The target is a eukaryotic glutaredoxin domain-containing protein.

Target sequence: MASGSQGINISEMIDNLINNNKVMVFSKSYCPYCLNAKDLLDELNIPFRTIELDQDPLGYLIQDTLSKMTGQWTVPNIFINGRSIGGCDDLNILHTKGQLEEILAE

Starting minibinder: SVEAARRLFPKHFPKMARALLERLEGVESEEELRRQARLFFEDVFGDRDHSEDDLDDELWDEMTDQGVAYIRRERARLRRERQ

Backbone model:
């Protein structure tokens, strides 16, 4: 595989993930907050895409870029309809307030 | 928050402990095991820019103790299997 002729644009990769998936969850596989956020989405039958930053060779670069884009270093880092929702607490608050369905319909 | 950590730690400990064991492969010193385990749990549960999310030293020590205890038990089990 030729690697010297191809650049990796982390910002473009993140934008593609966020814009091609109605719900995008940047995650670490061992993180209890990530596991709870995924559990909630599964309970509600909401499809989502996830990438496990602890298992991805570019994980640190992705996390660092997300921090610069959103101001949030922590996982889970959740996007719905291309917009930053925040983390596990933010998702739970939206659900508790009955606002999650409206955000998903946007 | 302290309430979230107390609920989530026991619920998800098996996955966290396995990840910790893998991360600390080769670390033998008790002092270093505790230091690294503390850093791991601080990364997982640490401050999210809210003072209400600060955990006290007793809770950090409890999580660290359980993580280190898991590592020591698993390493001992593996040594017995090689004999």
């Amino acid at each position: 595989m030729a690697s010297g002729s191809q650049g990796i644009n982390i910002s473009e990769m993140i934008d593609n993930l966020i814009n091609n998936n109605k719900v995008m969850v940047f995650s670490k596989s061992y993180c209890p907050y990530c596991l709870n956020a995924k559990d909630l989405l599964d309970e509600l039958n909401i499809p989502f895409r996830t990438i496990e930053l602890d298992q991805d060779p570019l994980g640190y670069l992705i996390q660092d870029t997300l921090s610069k884009m959103t101001g949030q270093w922590t996982v889970p880092n959740i996007f719905i309809n291309g917009r930053s929702i925040g983390g596990c607490d933010d998702l739970n608050i939206l659900h508790t307030k009955g606002q999650l369905e409206e955000i998903l319909a946007e | 928050s302290v309430e979230a950590a107390r609920r989530l730690f026991p619920k998800h400990f098996p996955k966290m402990a396995r990840a910790l064991l893998e991360r600390l492969e080769g670390v033998e010193s008790e002092e270093e095991l505790r230091r690294q385990a503390r850093l791991f749990f601080e990364d997982v549960f640490g401050d999210r820019d809210h003072s209400e999310d600060d955990l006290d030293d007793e809770l950090w020590d409890e999580m660290t103790d359980q993580g280190v205890a898991y590592i020591r038990r698993e390493r001992a089990r593996l040594r017995r299997e090689r004999q």

All structures and binding outcomes here are computed predictions, not measurements.

What does A19V+R23D do to the starting design? It is predicted to diminish binding. In the binder's first helix, Val19 rests against the target's Tyr30 as alanine did, but the short Asp23 gives up arginine's hydrogen bond to that tyrosine. Either change could be responsible, and the starting design remains the baseline.

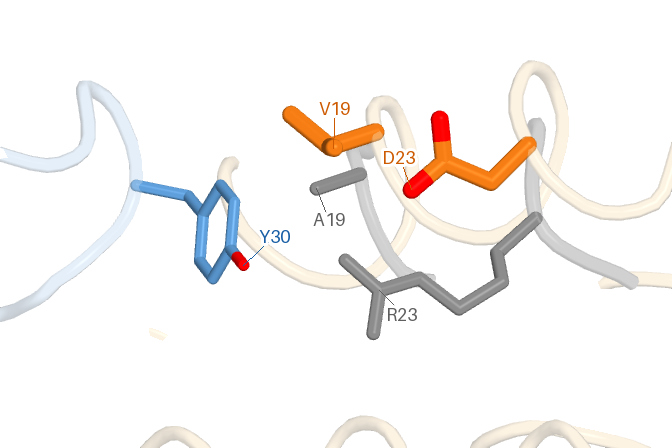
A19V+R23D beside target Tyr30, with old side chains in gray, new ones in orange and target residues in blue. Here and below, any dashes link polar atoms that lie close in one sampled model; the text counts only contacts that most of the models share.

How about A4R+R7D+K15A, along the same helix? Predicted affinity decreases. Arg4 gains a salt bridge to the target's Asp89 and fuller contact with its Tyr33. However, Asp7 loses a faint contact with target Asn36, and Ala15 only grazes target Leu35, which lysine lay against. The losses may outweigh the new charge pair.

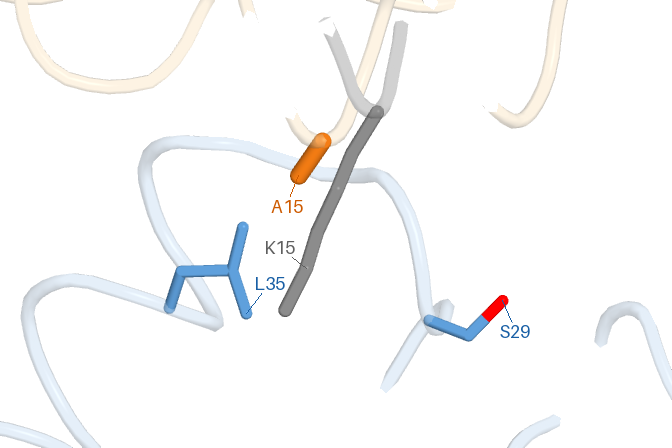
K15A with target Ser29 and Leu35.

What happens with A19S+F40H? Predicted affinity decreases sharply. The binder's Ala19 and Phe40 meet the target's Tyr30 from the first and second helices, and both replacements are more polar. The tyrosine ring may prefer nonpolar neighbors here, but the variant cannot be placed reliably enough to tell.

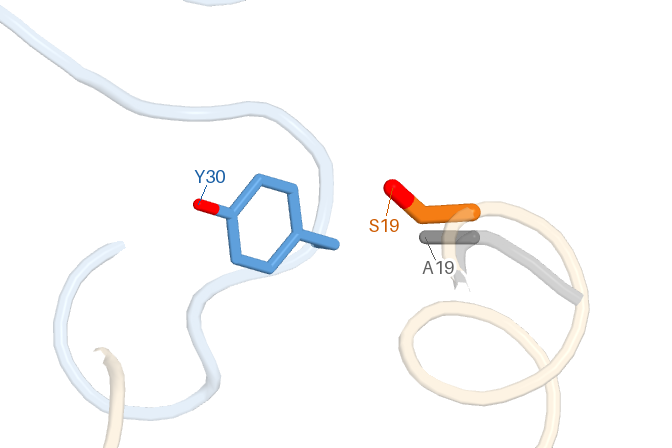
A19S next to target Tyr30.

And H12V+R23H? This pair is predicted to diminish binding greatly. In the baseline, His12 touches the target's Pro32 and Leu35, while Arg23 hydrogen-bonds to its Tyr30. Both replacements are shorter and might fail to reach, though the variant's position on the target is uncertain.

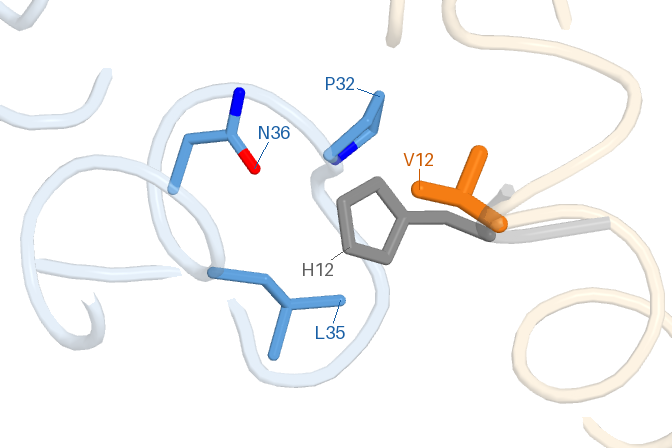
H12V laid onto the baseline pose, with target Pro32, Leu35 and Asn36.

How does H12Y+G46V fare? It is predicted to boost binding and becomes the baseline. Tyr12 keeps histidine's contacts with the target's Pro32 and Leu35, adds Asn36, and hydrogen-bonds to Asp39. Val46, in the second helix, makes no lasting target contact, but nearby Asp49 now meets target Thr74 and bonds to its backbone. Tyrosine's longer reach and hydroxyl offer a plausible explanation, although valine could help indirectly.

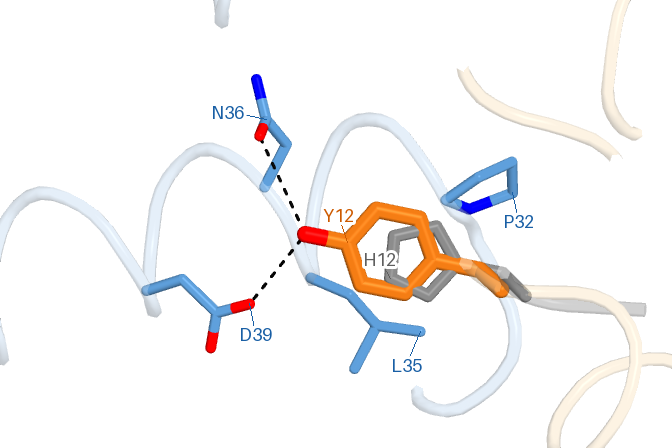
H12Y among target Pro32, Leu35, Asn36 and Asp39.

What comes of L8F+M16Q? Predicted affinity decreases steeply, and no dependable pose emerges. The binder's Leu8 had nestled against the target's Pro32, Tyr33 and Asn36, with Met16 also covering the proline. A bulkier ring might crowd this patch, and polar glutamine may be a poor partner for proline.

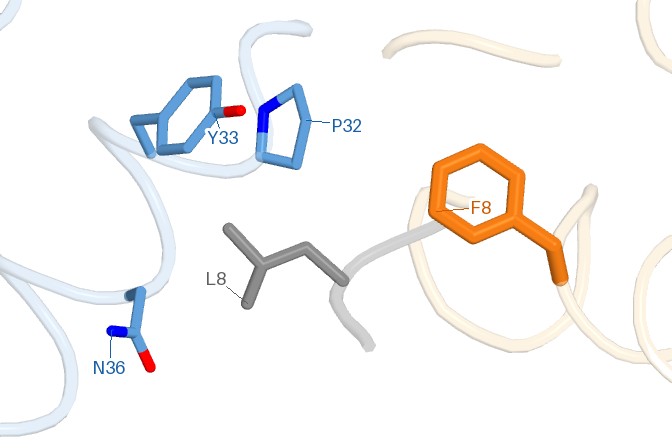
L8F overlaid on the baseline pose, with target Pro32, Tyr33 and Asn36.

Where does K11I+Y12R+F40Y lead? To a large decrease in predicted affinity. The binder's Lys11 only brushed target Asn36, but Tyr12 bonded to target Asp39 and Phe40 leaned on target Tyr30. Arginine could in principle pair with the aspartate, yet the variant has no convincing placement, so the cause stays unresolved.

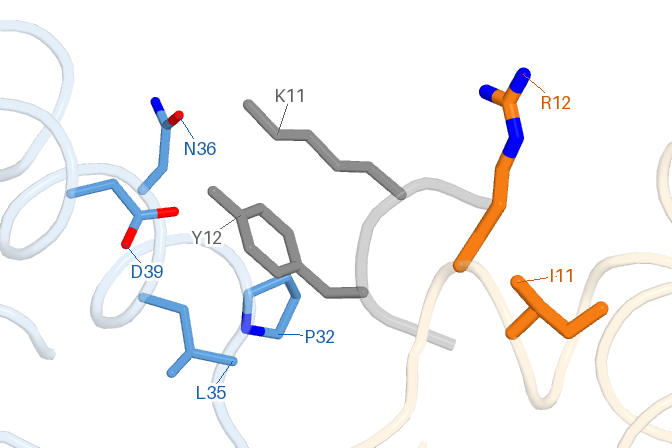
K11I+Y12R superimposed on the baseline pose, with target Pro32, Leu35, Asn36 and Asp39.

What about R23K+V44A+R48S, which shortens three side chains? Predicted affinity increases, and all three changes carry forward. Lys23 lets go of the target's Tyr30, while Ala44 keeps that tyrosine but loses target Pro32. Ser48 trades arginine's contact with target Trp73 for a glancing one with Thr74. The binder's Ala19 and Asp49 shed contacts too, so the contacts do not explain this gain.

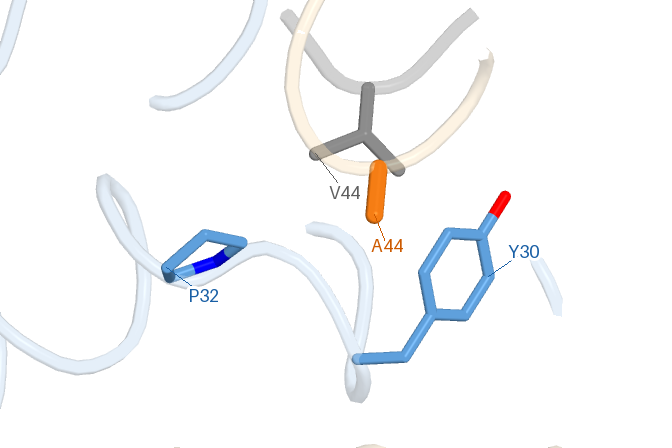
V44A with target Tyr30 and Pro32.

What is the effect of Y12F+D43V? The variant is predicted to diminish binding substantially. Phe12 touches the same target residues as tyrosine but makes none of its hydrogen bonds to Asn36 and Asp39. Likewise, Val43 in the second helix stays against target Tyr30 without aspartate's hydrogen bond. Since the packing survives, the missing polar interactions are the likely cost, though neither change is tested alone.

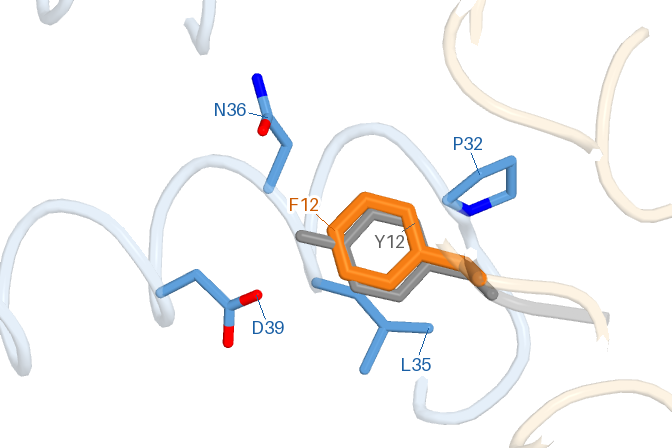
Y12F facing target Pro32, Leu35, Asn36 and Asp39.

How does the binder respond to K23R+A44T+F45E? Predicted affinity increases, making this the baseline. Arg23 returns to the target's Tyr30, which Thr44 touches as alanine did. In the second helix, Glu45 gives up phenylalanine's contact with target Pro32 but stays against Tyr33 and adds a hydrogen bond to it. That tyrosine also gains contact with binder Ala4 and a bond to the backbone of Ala5.

Elsewhere in the binder, Phe9 replaces Leu8 against the proline, and Tyr12 and Asp43 each lose a hydrogen bond. Polar partners for target Tyr33 may drive the gain, but the credit belongs to the whole set.

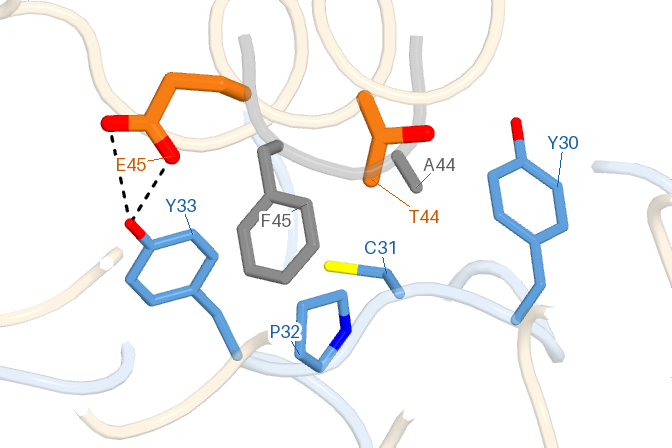
A44T+F45E with target Tyr30, Cys31, Pro32 and Tyr33.

What does D47E+H50G bring? It is predicted to boost binding, and both changes stay. Glu47 preserves aspartate's salt bridge to the target's Lys28 and its backbone bond with Val75, while switching a hydrogen bond from target Gln63 to Tyr30. In the adjoining binder loop, Gly50 only skims target Trp73 and Thr74, whereas histidine sat against the threonine. Glutamate's extra reach or glycine's flexibility could account for the improvement.

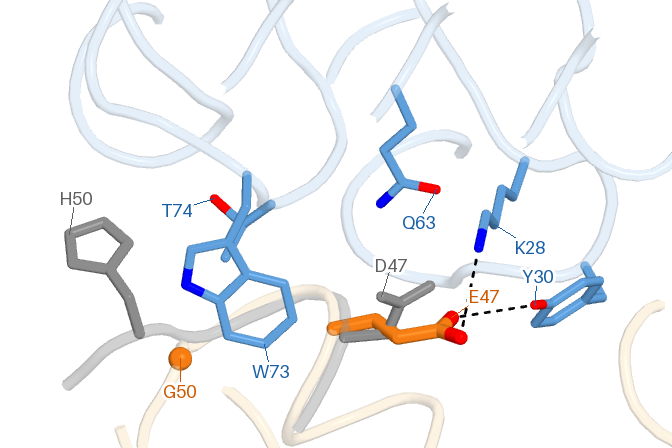
D47E+H50G with target Lys28, Tyr30, Gln63, Trp73 and Thr74.

How does L8F+R23A+F40M compare? Predicted affinity decreases by a wide margin. Phe8 and Met40 keep their predecessors' partners, while Ala23 loses the target's Tyr30. The binder also shifts: its Asp43 gains bonds to target Lys28 and Tyr30, but its Ala5 and Glu45 lose their hydrogen bonds to target Tyr33. The altered side-chain shapes may push it into a less favorable seat.

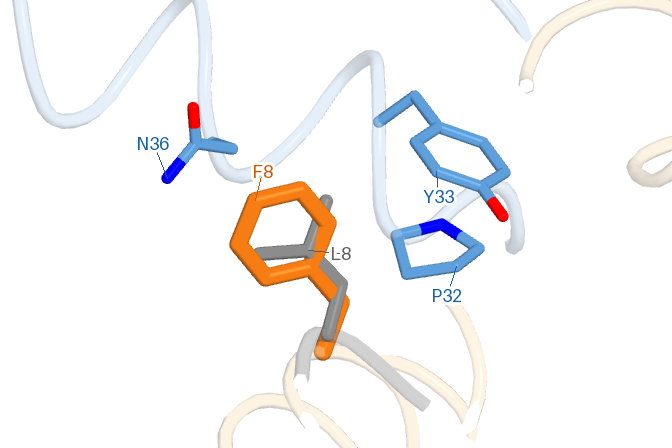
L8F beside target Pro32, Tyr33 and Asn36.

What if the first helix takes L8Y+Y12F? Predicted affinity decreases drastically, leaving no trustworthy pose. A large ring replaces the leucine that met the target's Tyr33 and Asn36, and Phe12 lacks the hydroxyl for bonding to target Asn36 and Asp39. Crowding and lost hydrogen bonds are both reasonable suspects.

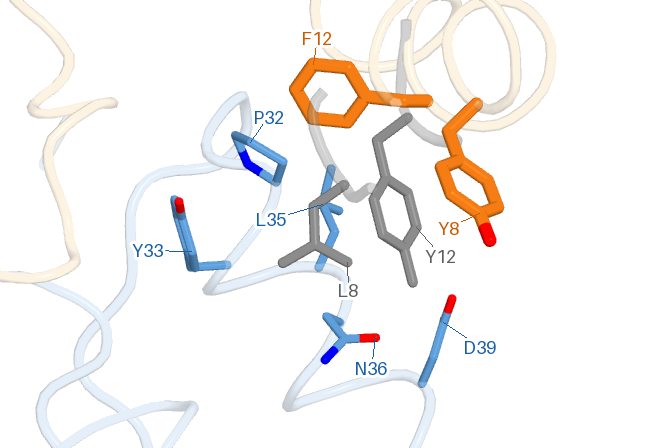
L8Y+Y12F placed on the baseline pose, with target Pro32, Tyr33, Leu35, Asn36 and Asp39.

What follows from D49K+D54G? The pair is predicted to boost binding and joins the baseline. Where Asp49 merely brushed the target's Thr74, Lys49 lies along its Tyr33 and forms a salt bridge with its Asp89. Lysine's long, positively tipped chain seems well suited to an aromatic ring near an acid. Binder loop position 54 has no stable target contact before or after, though an indirect effect is possible. The gain comes despite lost contacts from the binder's Ala4, Ala5 and Arg23.

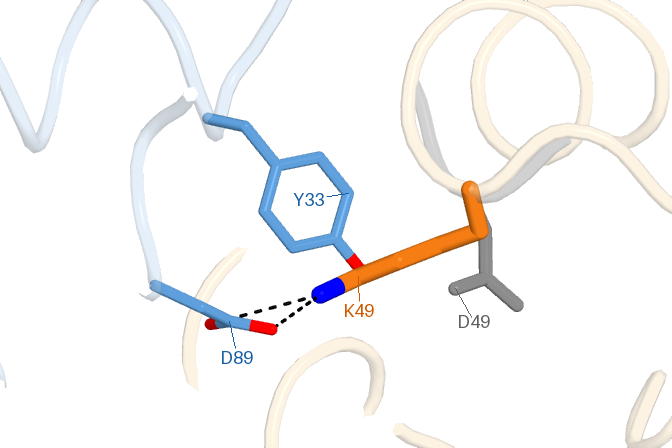
D49K with target Tyr33 and Asp89.

How does L8A+Y12F+E45K turn out? It is predicted to diminish binding severely. Ala8 offers less surface to the target's Tyr33 and Asn36, Phe12 cannot hydrogen-bond to its Asp39, and Lys45 reverses the charge of a side chain that bonded to its Tyr33. Any of these might matter, but the modeled arrangement is too uncertain to say.

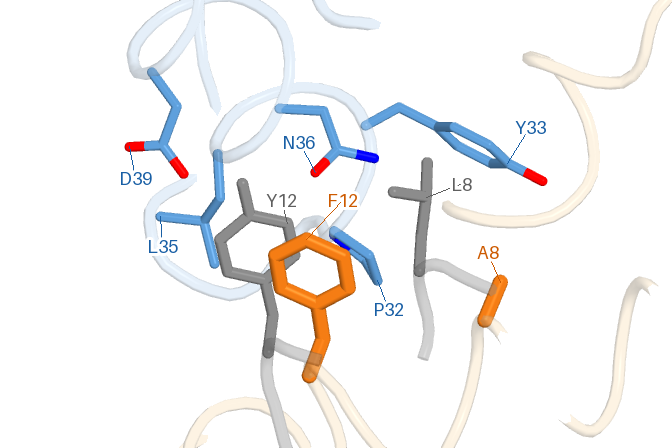
L8A+Y12F with target Pro32, Tyr33, Leu35, Asn36 and Asp39.

And what of Q36R+S48A? Predicted affinity is essentially unchanged, so the baseline stands. In the second helix, neither Gln36 nor Arg36 holds a steady contact. Ala48 stays against the target's Tyr33 but drops serine's hydrogen bond to the backbone of target Val75, while binder Arg23 regains target Tyr30. The serine's bond may be dispensable, or its loss may be offset.

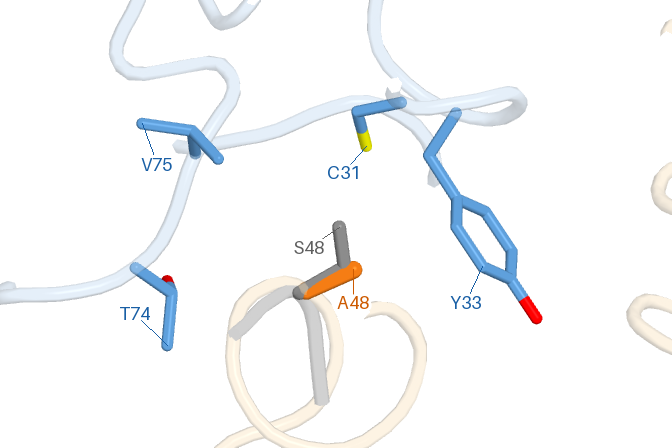
S48A with target Cys31, Tyr33, Thr74 and Val75.

The best design therefore carries H12Y+V44T+F45E+G46V+D47E+R48S+D49K+H50G+D54G, with position 23 back at arginine. Its interface is confidently modeled, and its predicted affinity is far above that of the start.

Final sequence: SVEAARRLFPKYFPKMARALLERLEGVESEEELRRQARLFFEDTEVESKGSEDGLDDELWDEMTDQGVAYIRRERARLRRERQ

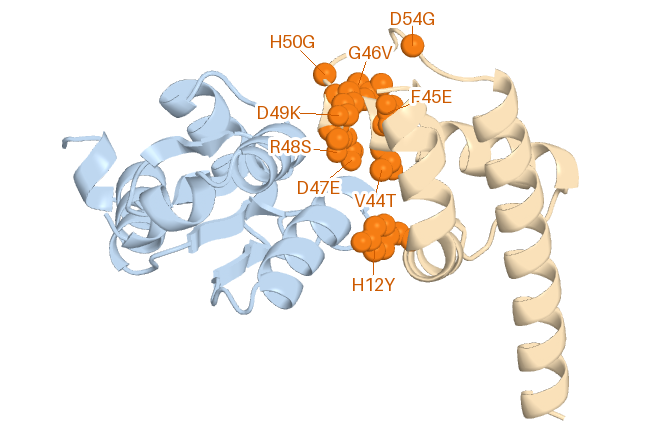
The final complex, with the target in pale blue, the binder in pale orange and side chains that differ from the start as orange spheres.

What does this target want from a binder? The predictions favor largely nonpolar cover for its Tyr30, Pro32, Tyr33 and Leu35, supplied by the binder's Leu8, Phe9, Met16, Ala19 and Phe40, along with Thr44 and the long chain of Lys15. At binder position 12 they favor tyrosine, whose ring adds packing while its hydroxyl reaches target Asp39.

Along the second helix, they favor well-matched polar side chains: Glu45 for target Tyr33, Glu47 for target Lys28 and Tyr30, and Lys49 for target Asp89. Serine and alanine both appear acceptable at binder position 48.

The predictions disfavor variants that replace the binder's Tyr12, swap Leu8 for a ring or alanine, trim Lys15, or alter Met16, Ala19 or Phe40. Because every change was made alongside others, these preferences are inferences, best supported where they recur, at positions 8, 12 and 40.